Side-chain replacements in a minibinder against an ArsR-type domain

The binder covered a largely helical patch on an HTH arsR-type domain-containing protein from Methanomassiliicoccales, together with the neighbouring loops and strands. All structures and binding effects described here were computed, and none was measured.

Target sequence: MSTRFDGAFFNEELDRARLTTQIEKVRKALADGRWHTVAAIAELIDAPEPSVSAQIRNLRKQENGGYIIETRRDGDTGLFVYRLVRGERE

Starting binder, 87 residues: MSKKKLKKVLSDMEIFLAFFKDEVQEEDSDEGIEKLIEDTEDEFLNYLQRYPPKDAKIIFKEFKKQMKEIVKEVKKEKKKKKKKKKR

Computed backbone of the complex, before any changes:
Amino acid sequence: MSTRFDGAFFNEELDRARLTTQIEKVRKALADGRWHTVAAIAELIDAPEPSVSAQIRNLRKQENGGYIIETRRDGDTGLFVYRLVRGERE
Amino acid sequence: MSKKKLKKVLSDMEIFLAFFKDEVQEEDSDEGIEKLIEDTEDEFLNYLQRYPPKDAKIIFKEFKKQMKEIVKEVKKEKKKKKKKKKR
Repeated sequence: MSTRFDGAFFNEELDRARLTTQIEKVRKALADGRWHTVAAIAELIDAPEPSVSAQIRNLRKQENGGYIIETRRDGDTGLFVYRLVRGERE
Repeated sequence: MSKKKLKKVLSDMEIFLAFFKDEVQEEDSDEGIEKLIEDTEDEFLNYLQRYPPKDAKIIFKEFKKQMKEIVKEVKKEKKKKKKKKKR
């Protein structure tokens, strides 16, 4: 059997485009200004939790808008919760 | 922990590490890499809170080991690319 590239035949452009869309989905999930866990966002947008965690970090970067995303520990669950601080963004 | 839960944790850990590697590749400073390591560790520890502490400790140790290997790998690649640019 010859070497198959099904797993290694990785289309970087499609994966990059999917991840770019994912960051926008995370931003929209946070747009209501309420507190969310990573798990809740991940379920809402049908994405892995590690990906959501990474996109929150990316949203905080200046190149991606410099969003102010507050983090606190939820008193009931002990898990971190995140909220987008509502404000004008350009 | 059950075999099903372990398989999921290892799969999620691989995704954490894939994003970490990409972010390390984009980071130009040692200070930035250290910050990224700290942030990634904190987020993975938060993820692991849903699992028994004994299991989480073992998994976190492996996670830190793999992050160190990734940093070494990426720094080696950046040094190699830097030499090519000079020539």

Binder helix 1 lay across target P48, P50, S51 and A54 and reached the positively charged R57. Helix 2 also met R57, along with the target's acidic E49 and the strand residues R73, L79 and F80. Each candidate carried replacements in the binder and was compared with the parent, the best design up to that point, beginning with the starting sequence.

Candidate 1. Scoring D to E at position 12 with E to L at position 43 suggested poorer binding. In the parent, D12 rested against target P50 and E43 formed a salt bridge with target R57. The candidate could not be placed reliably. Leucine cannot pair with arginine's charge, a plausible cost, though the two replacements were not separated.

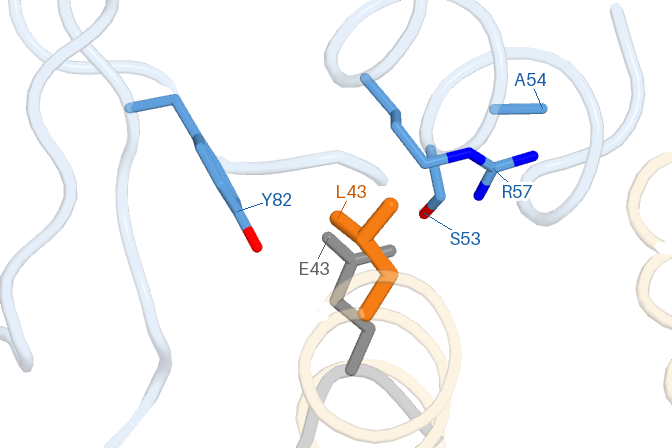
E to L at position 43 near target S53, A54, R57 and Y82, with the old side chain gray, the new one orange and target residues blue. The close-ups each come from a single predicted structure, whose polar contacts are dashed; a bond that most other predictions lack is treated as absent in the text.

Candidate 2. With E to D at position 23, the modelled complex held about as well as before, and the parent stayed. The shorter aspartate kept the salt bridge to target R57 and added one to target K61. Charge appeared to matter more than reach here.

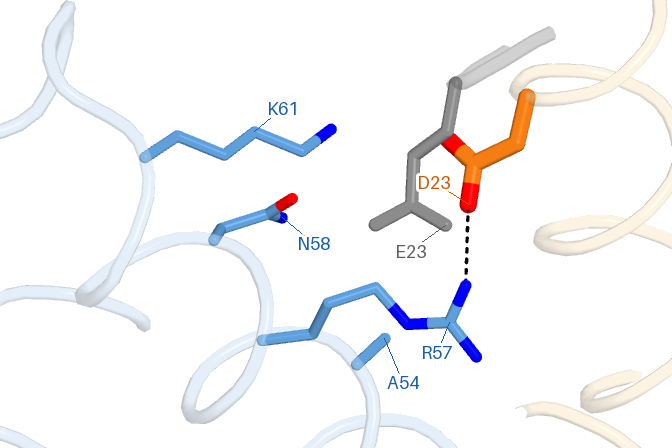
E to D at position 23, with target A54, R57, N58 and K61.

Candidate 3. Relative to the parent, F to K at position 19 with Y to T at position 47 was predicted to bind worse. F19 had covered target L19, S51 and A54, and Y47 had leaned on target E49. No dependable pose emerged. Losing two aromatic surfaces, or bringing a positive charge near target R57, may have been responsible.

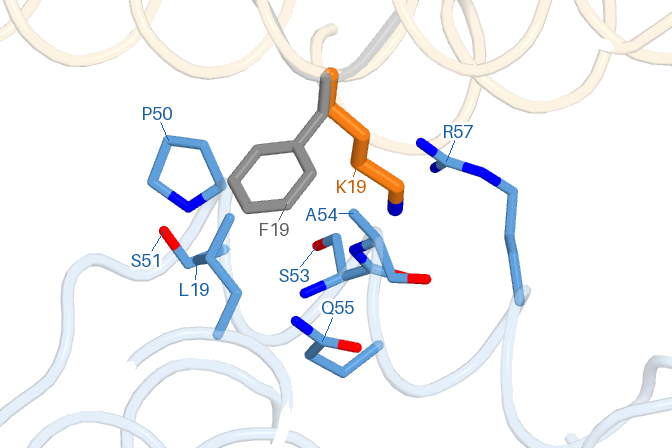
F to K at position 19, laid onto the parent's pose, near target L19, S51, A54 and R57.

Candidate 4. Scoring I to K at position 15, E to S at position 23 and N to R at position 46 suggested weaker binding. The parent's I15 touched target P48 and P50, E23 paired with target R57, and N46 hydrogen-bonded to the backbone of target F80. All three contacts were put at risk, and with the new pose uncertain, no single cause could be assigned.

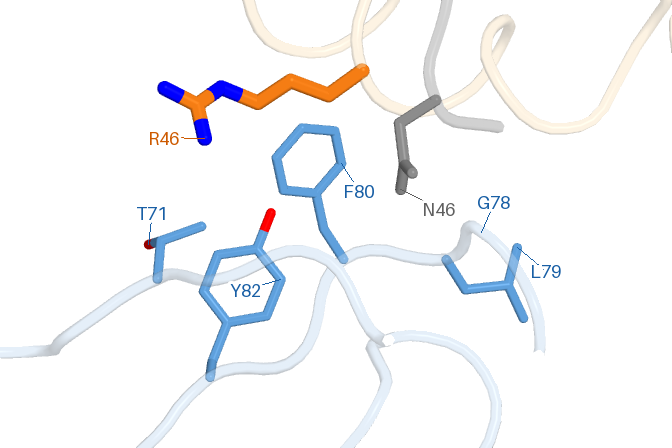
N to R at position 46, with target T71, L79, F80 and Y82.

Candidate 5. Owing to F to K at position 19 and E to D at position 26, the predicted complex weakened. E26 had sat near the like-charged target E63, and aspartate kept that charge. The binder again lacked a trustworthy placement, and the lysine shared with candidate 3 was a reasonable suspect.

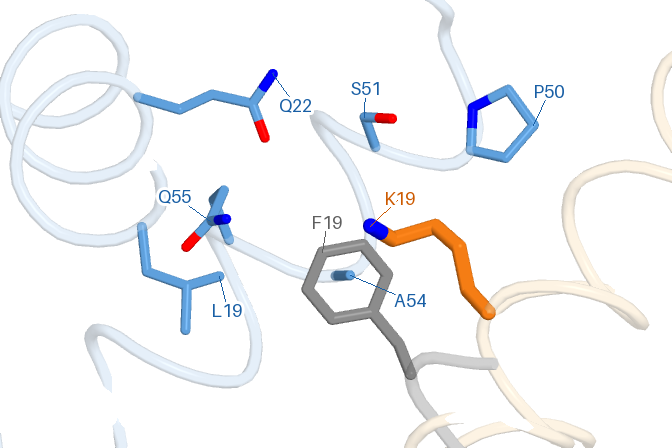
F to K at position 19, with target L19, Q22, S51 and A54.

Candidate 6. Relative to the parent, N to Y at position 46 was expected to bind worse. Asparagine had nestled against target F80 and bonded to its backbone. The tyrosine design gave no reliable pose. Like arginine earlier, tyrosine may have been too large for a spot where a compact amide could reach the main chain.

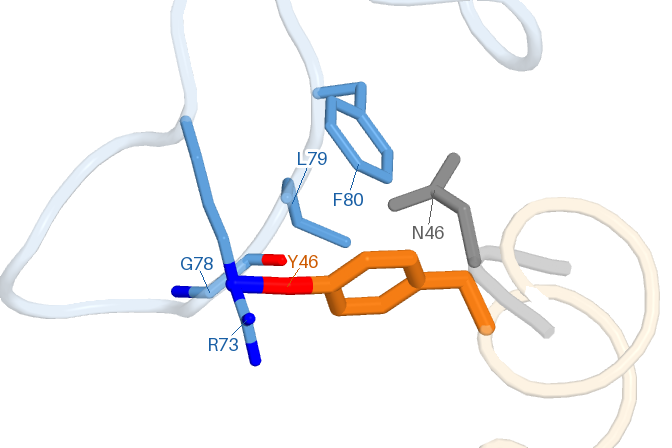
N to Y at position 46, with target R73, G78, L79 and F80.

Candidate 7. Scoring F to E at position 19, G to A at position 32 and E to D at position 43 suggested far better binding, and this became the parent. E19 gave up phenylalanine's contact with target L19, but stayed against S51 and A54 and gained a hydrogen bond to S51. D43 kept the salt bridge to target R57, which binder T40 now touched too. Position 32 made no lasting target contact, although alanine generally supports a helix better than glycine. Any of the three could have contributed.

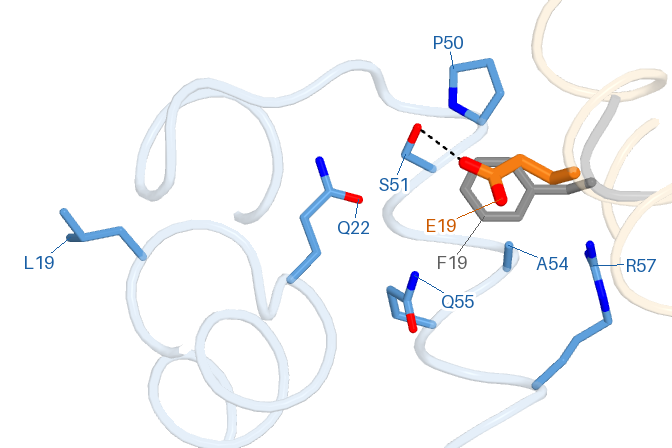
F to E at position 19, with target L19, S51, A54 and R57.

Candidate 8. With R to K at position 50, the computed complex stayed about as strong, and the parent was retained. Both residues formed a salt bridge with target E49, so either positive group seemed adequate.

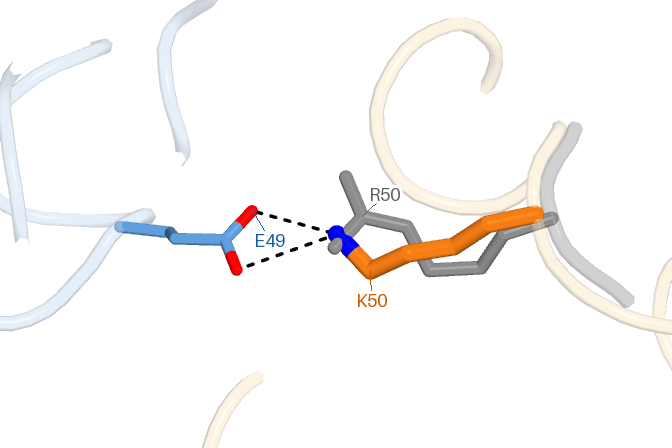
R to K at position 50, with target E49.

Candidate 9. Relative to the parent, R to K at position 50 with F to H at position 63 was predicted to bind better, and both were carried forward. K50 again paired with target E49, while binder D12 came close to that same acid, normally an unfavourable approach. Since K50 alone had changed little, the gain pointed to H63 or the combination. Position 63, in helix 3, had no stable target contact before or after, so the contacts left the result unexplained.

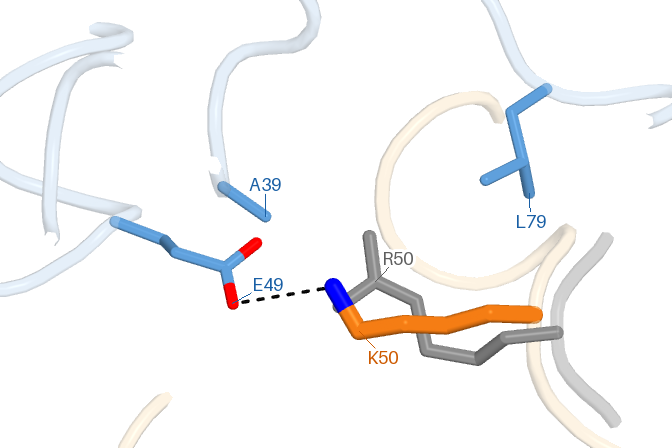
R to K at position 50, with target A39, E49 and L79.

Candidate 10. Scoring E to K at position 23 with E to A at position 27 suggested poorer binding. The parent's E23 and E27 formed salt bridges with target R57 and K61, respectively. Neither new residue kept hold of the target, and the binder adopted a different pose, consistent with the acids having helped to position it.

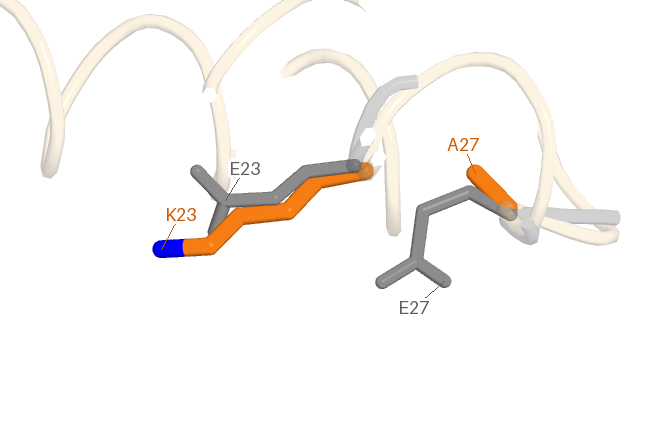
E to K at position 23 and E to A at position 27, with the old binder laid onto the new pose and no target residue near enough to draw.

Candidate 11. Owing to E to Q at position 23 and E to S at position 26, the modelled complex weakened. Q23 hydrogen-bonded to target R57, N58 and the backbone of A54, while position 26 had no persistent contact in either design. Neutral hydrogen bonds apparently did not make up for the lost salt bridge to R57.

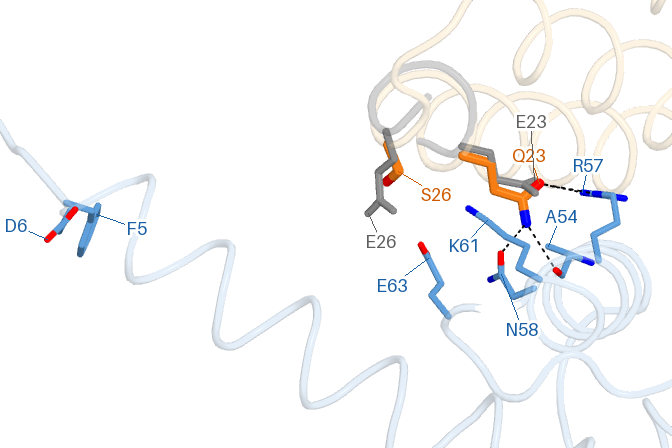
E to Q at position 23 and E to S at position 26, with target residues including A54, R57, N58 and K61.

Candidate 12. Relative to the parent, E to R at position 23 with E to F at position 26 was expected to bind far worse. The acid that had paired with target R57 became a base likely to repel it, and a large ring replaced a side chain that had not been holding the target. The resulting placement was too uncertain to interpret.

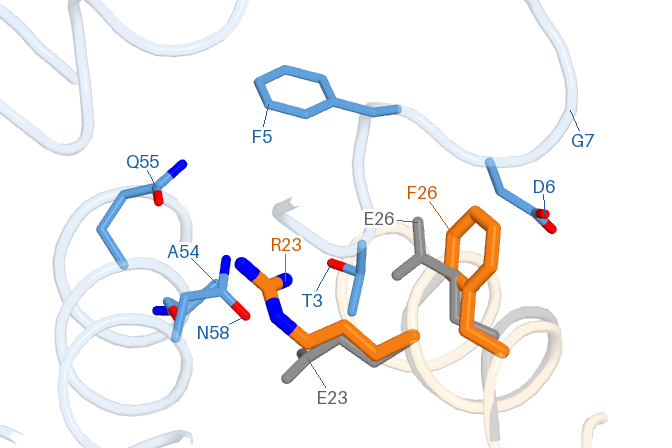
E to R at position 23 and E to F at position 26, laid onto the parent's pose, near target F5, D6, A54 and N58.

Candidate 13. Scoring E to Q at position 23, T to D at position 40 and Y to M at position 47 suggested much poorer binding. In the parent, E23 paired with target R57, T40 grazed it, and Y47 lay against target E49. No convincing pose was found. The drop exceeded that of candidate 11, which also carried Q23, hinting at an added cost from D40 or M47.

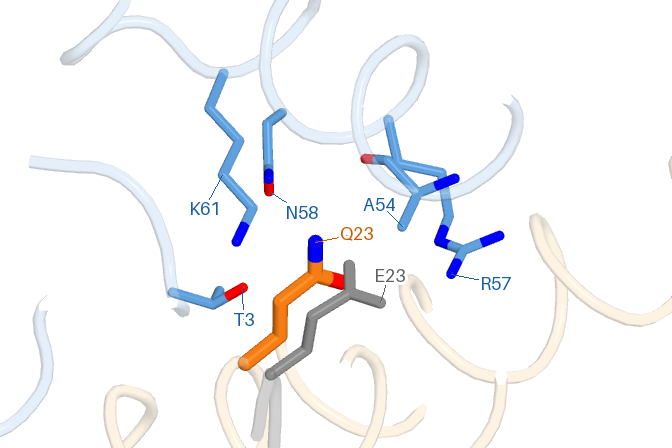
E to Q at position 23, laid onto the parent's pose, near target A54, R57, N58 and K61.

Candidate 14. Owing to T to V at position 40, the predicted complex strengthened, and this became the parent. Threonine had only brushed target R57, whereas valine settled against it. The two are similar in shape, with a methyl in place of a hydroxyl, so a more nonpolar surface probably suited the hydrocarbon part of the arginine.

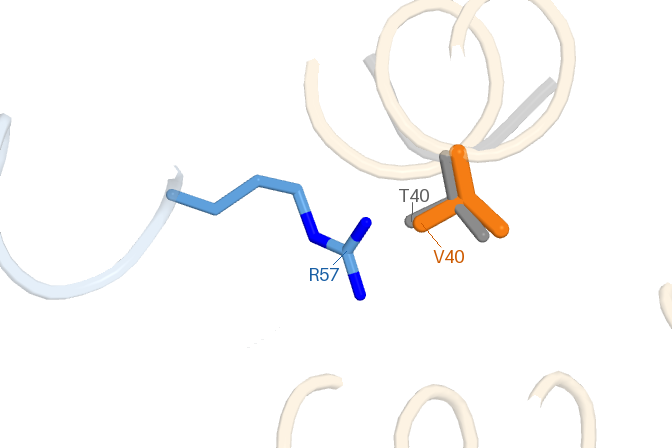
T to V at position 40, with target R57.

Candidate 15. Relative to the parent, E to K at position 19 with E to A at position 23 was predicted to bind far worse. K19 touched target S51 and A54 without glutamate's hydrogen bond to S51, and A23 lost the salt bridge to target R57. Binder V40 also left R57, and D43 touched target S53 but no longer hydrogen-bonded to it. The disturbance thus seemed to spread to helix 2.

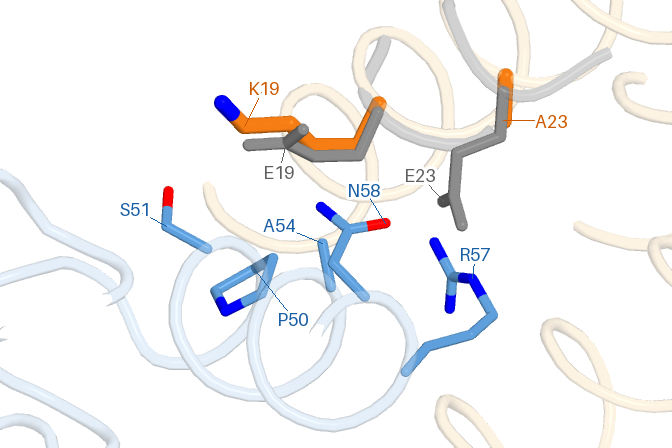
E to K at position 19 and E to A at position 23, with target S51, A54, R57 and N58.

Candidate 16. Scoring E to W at position 23 suggested far poorer binding. Tryptophan lay against target A54 and R57 and hydrogen-bonded to N58, but the salt bridge was gone, as were binder V40's contact with R57 and D43's bond to target S53. This lone replacement indicated that a large contact surface could not stand in for the acid.

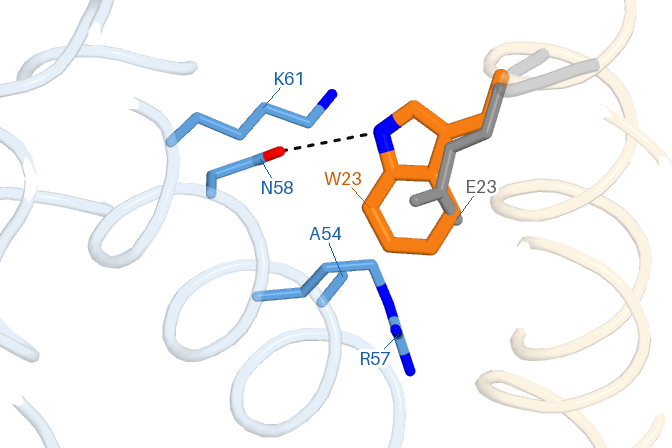
E to W at position 23, with target A54, R57, N58 and K61.

Candidate 17. Owing to D to L at position 22, K to R at position 50 and K to L at position 78, the computed complex weakened. L22 gained a contact with target D15, R50 kept the bridge to target E49, and position 78 stayed out of the interface. Binder E27 paired with target K61, and D12 moved clear of E49. These mostly benign changes in contact did not account for the loss.

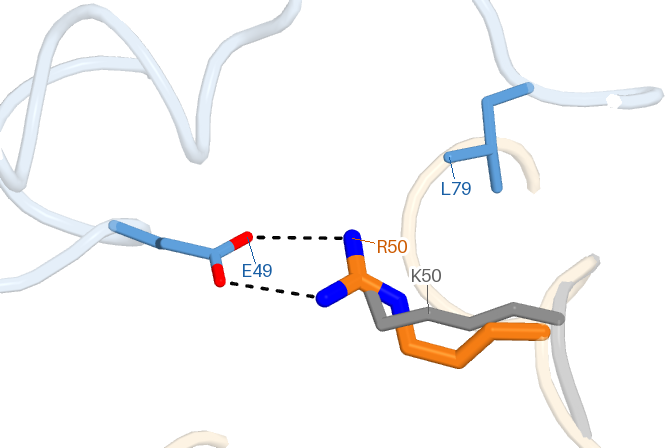
K to R at position 50, with the old binder laid onto the new pose, near target E49 and L79.

Candidate 18. Relative to the parent, F to M at position 16 was expected to bind far worse. Phenylalanine had spanned target P50 and S53, while methionine reached only P50. Binder D43 also traded its hydrogen bond to S53 for simple contact. The flat, rigid ring probably supplied a fit that a flexible hydrophobic chain could not.

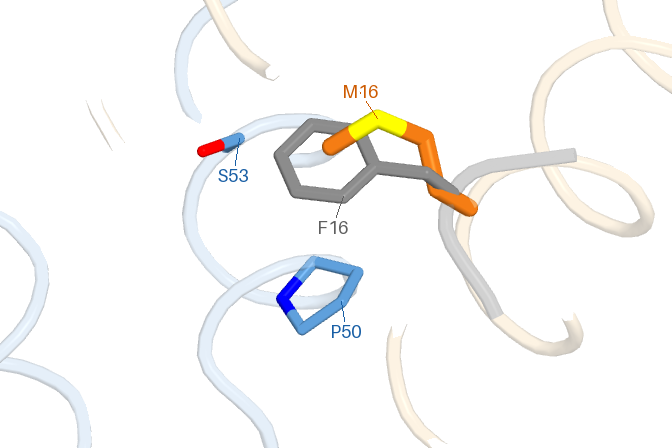
F to M at position 16, with target P50 and S53.

Candidate 19. Scoring D to E at position 12, E to R at position 19 and K to R at position 50 suggested much weaker binding. E12 only skimmed target E49 and P50, loosening aspartate's contact with the proline, and R50 kept its bridge to E49. R19 touched target S51 and A54 but lost the hydrogen bond to S51, and binder D43 lost its bond to target S53. Every candidate with a basic residue at position 19 had fared poorly, though always alongside other replacements.

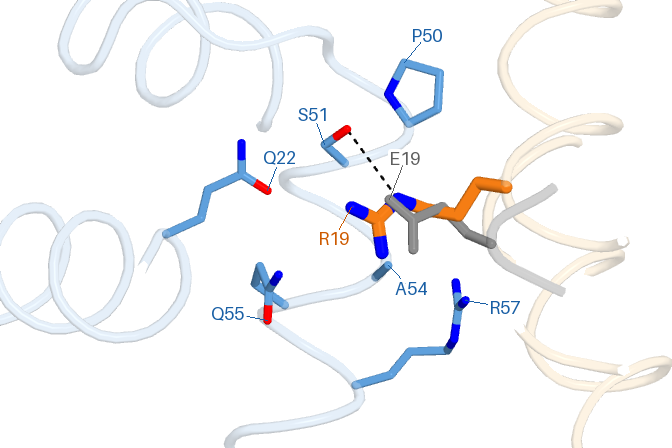
E to R at position 19, with target P50, S51, A54 and R57.

The best design overall was candidate 14, which had a confidently modelled interface and was predicted to bind far better than the start. It carried E19, A32, V40, D43, K50 and H63.

Final sequence: MSKKKLKKVLSDMEIFLAEFKDEVQEEDSDEAIEKLIEDVEDDFLNYLQKYPPKDAKIIFKEHKKQMKEIVKEVKKEKKKKKKKKKR

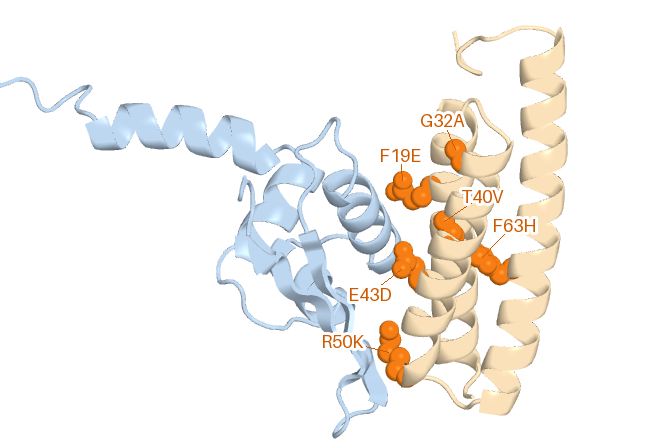
The final complex, with the target pale blue, the binder pale orange and side chains that differ from the start shown as orange spheres.

For this target, the predictions favoured surrounding R57 with acids at binder positions 23 and 43 and a nonpolar valine at 40. Position 23 accepted glutamate or aspartate, while every design with a neutral or basic residue there did worse. Along the same target helix they favoured the ring of F16 over P50 and S53, with binder E19 and D43 hydrogen-bonding to S51 and S53, although those two acids were never introduced singly. Target E49 was served by lysine or arginine at binder position 50, and target F80 by the compact N46.

Binder I15, on target P48 and P50, and Y47, on target E49, looked worth keeping, but were replaced only in combinations. The predictions argued against positive charge at binder positions 19 and 23, bulky residues at 23 and 46, and methionine at 16. Extra contacts at position 23 were no substitute for its charge pairing with target R57.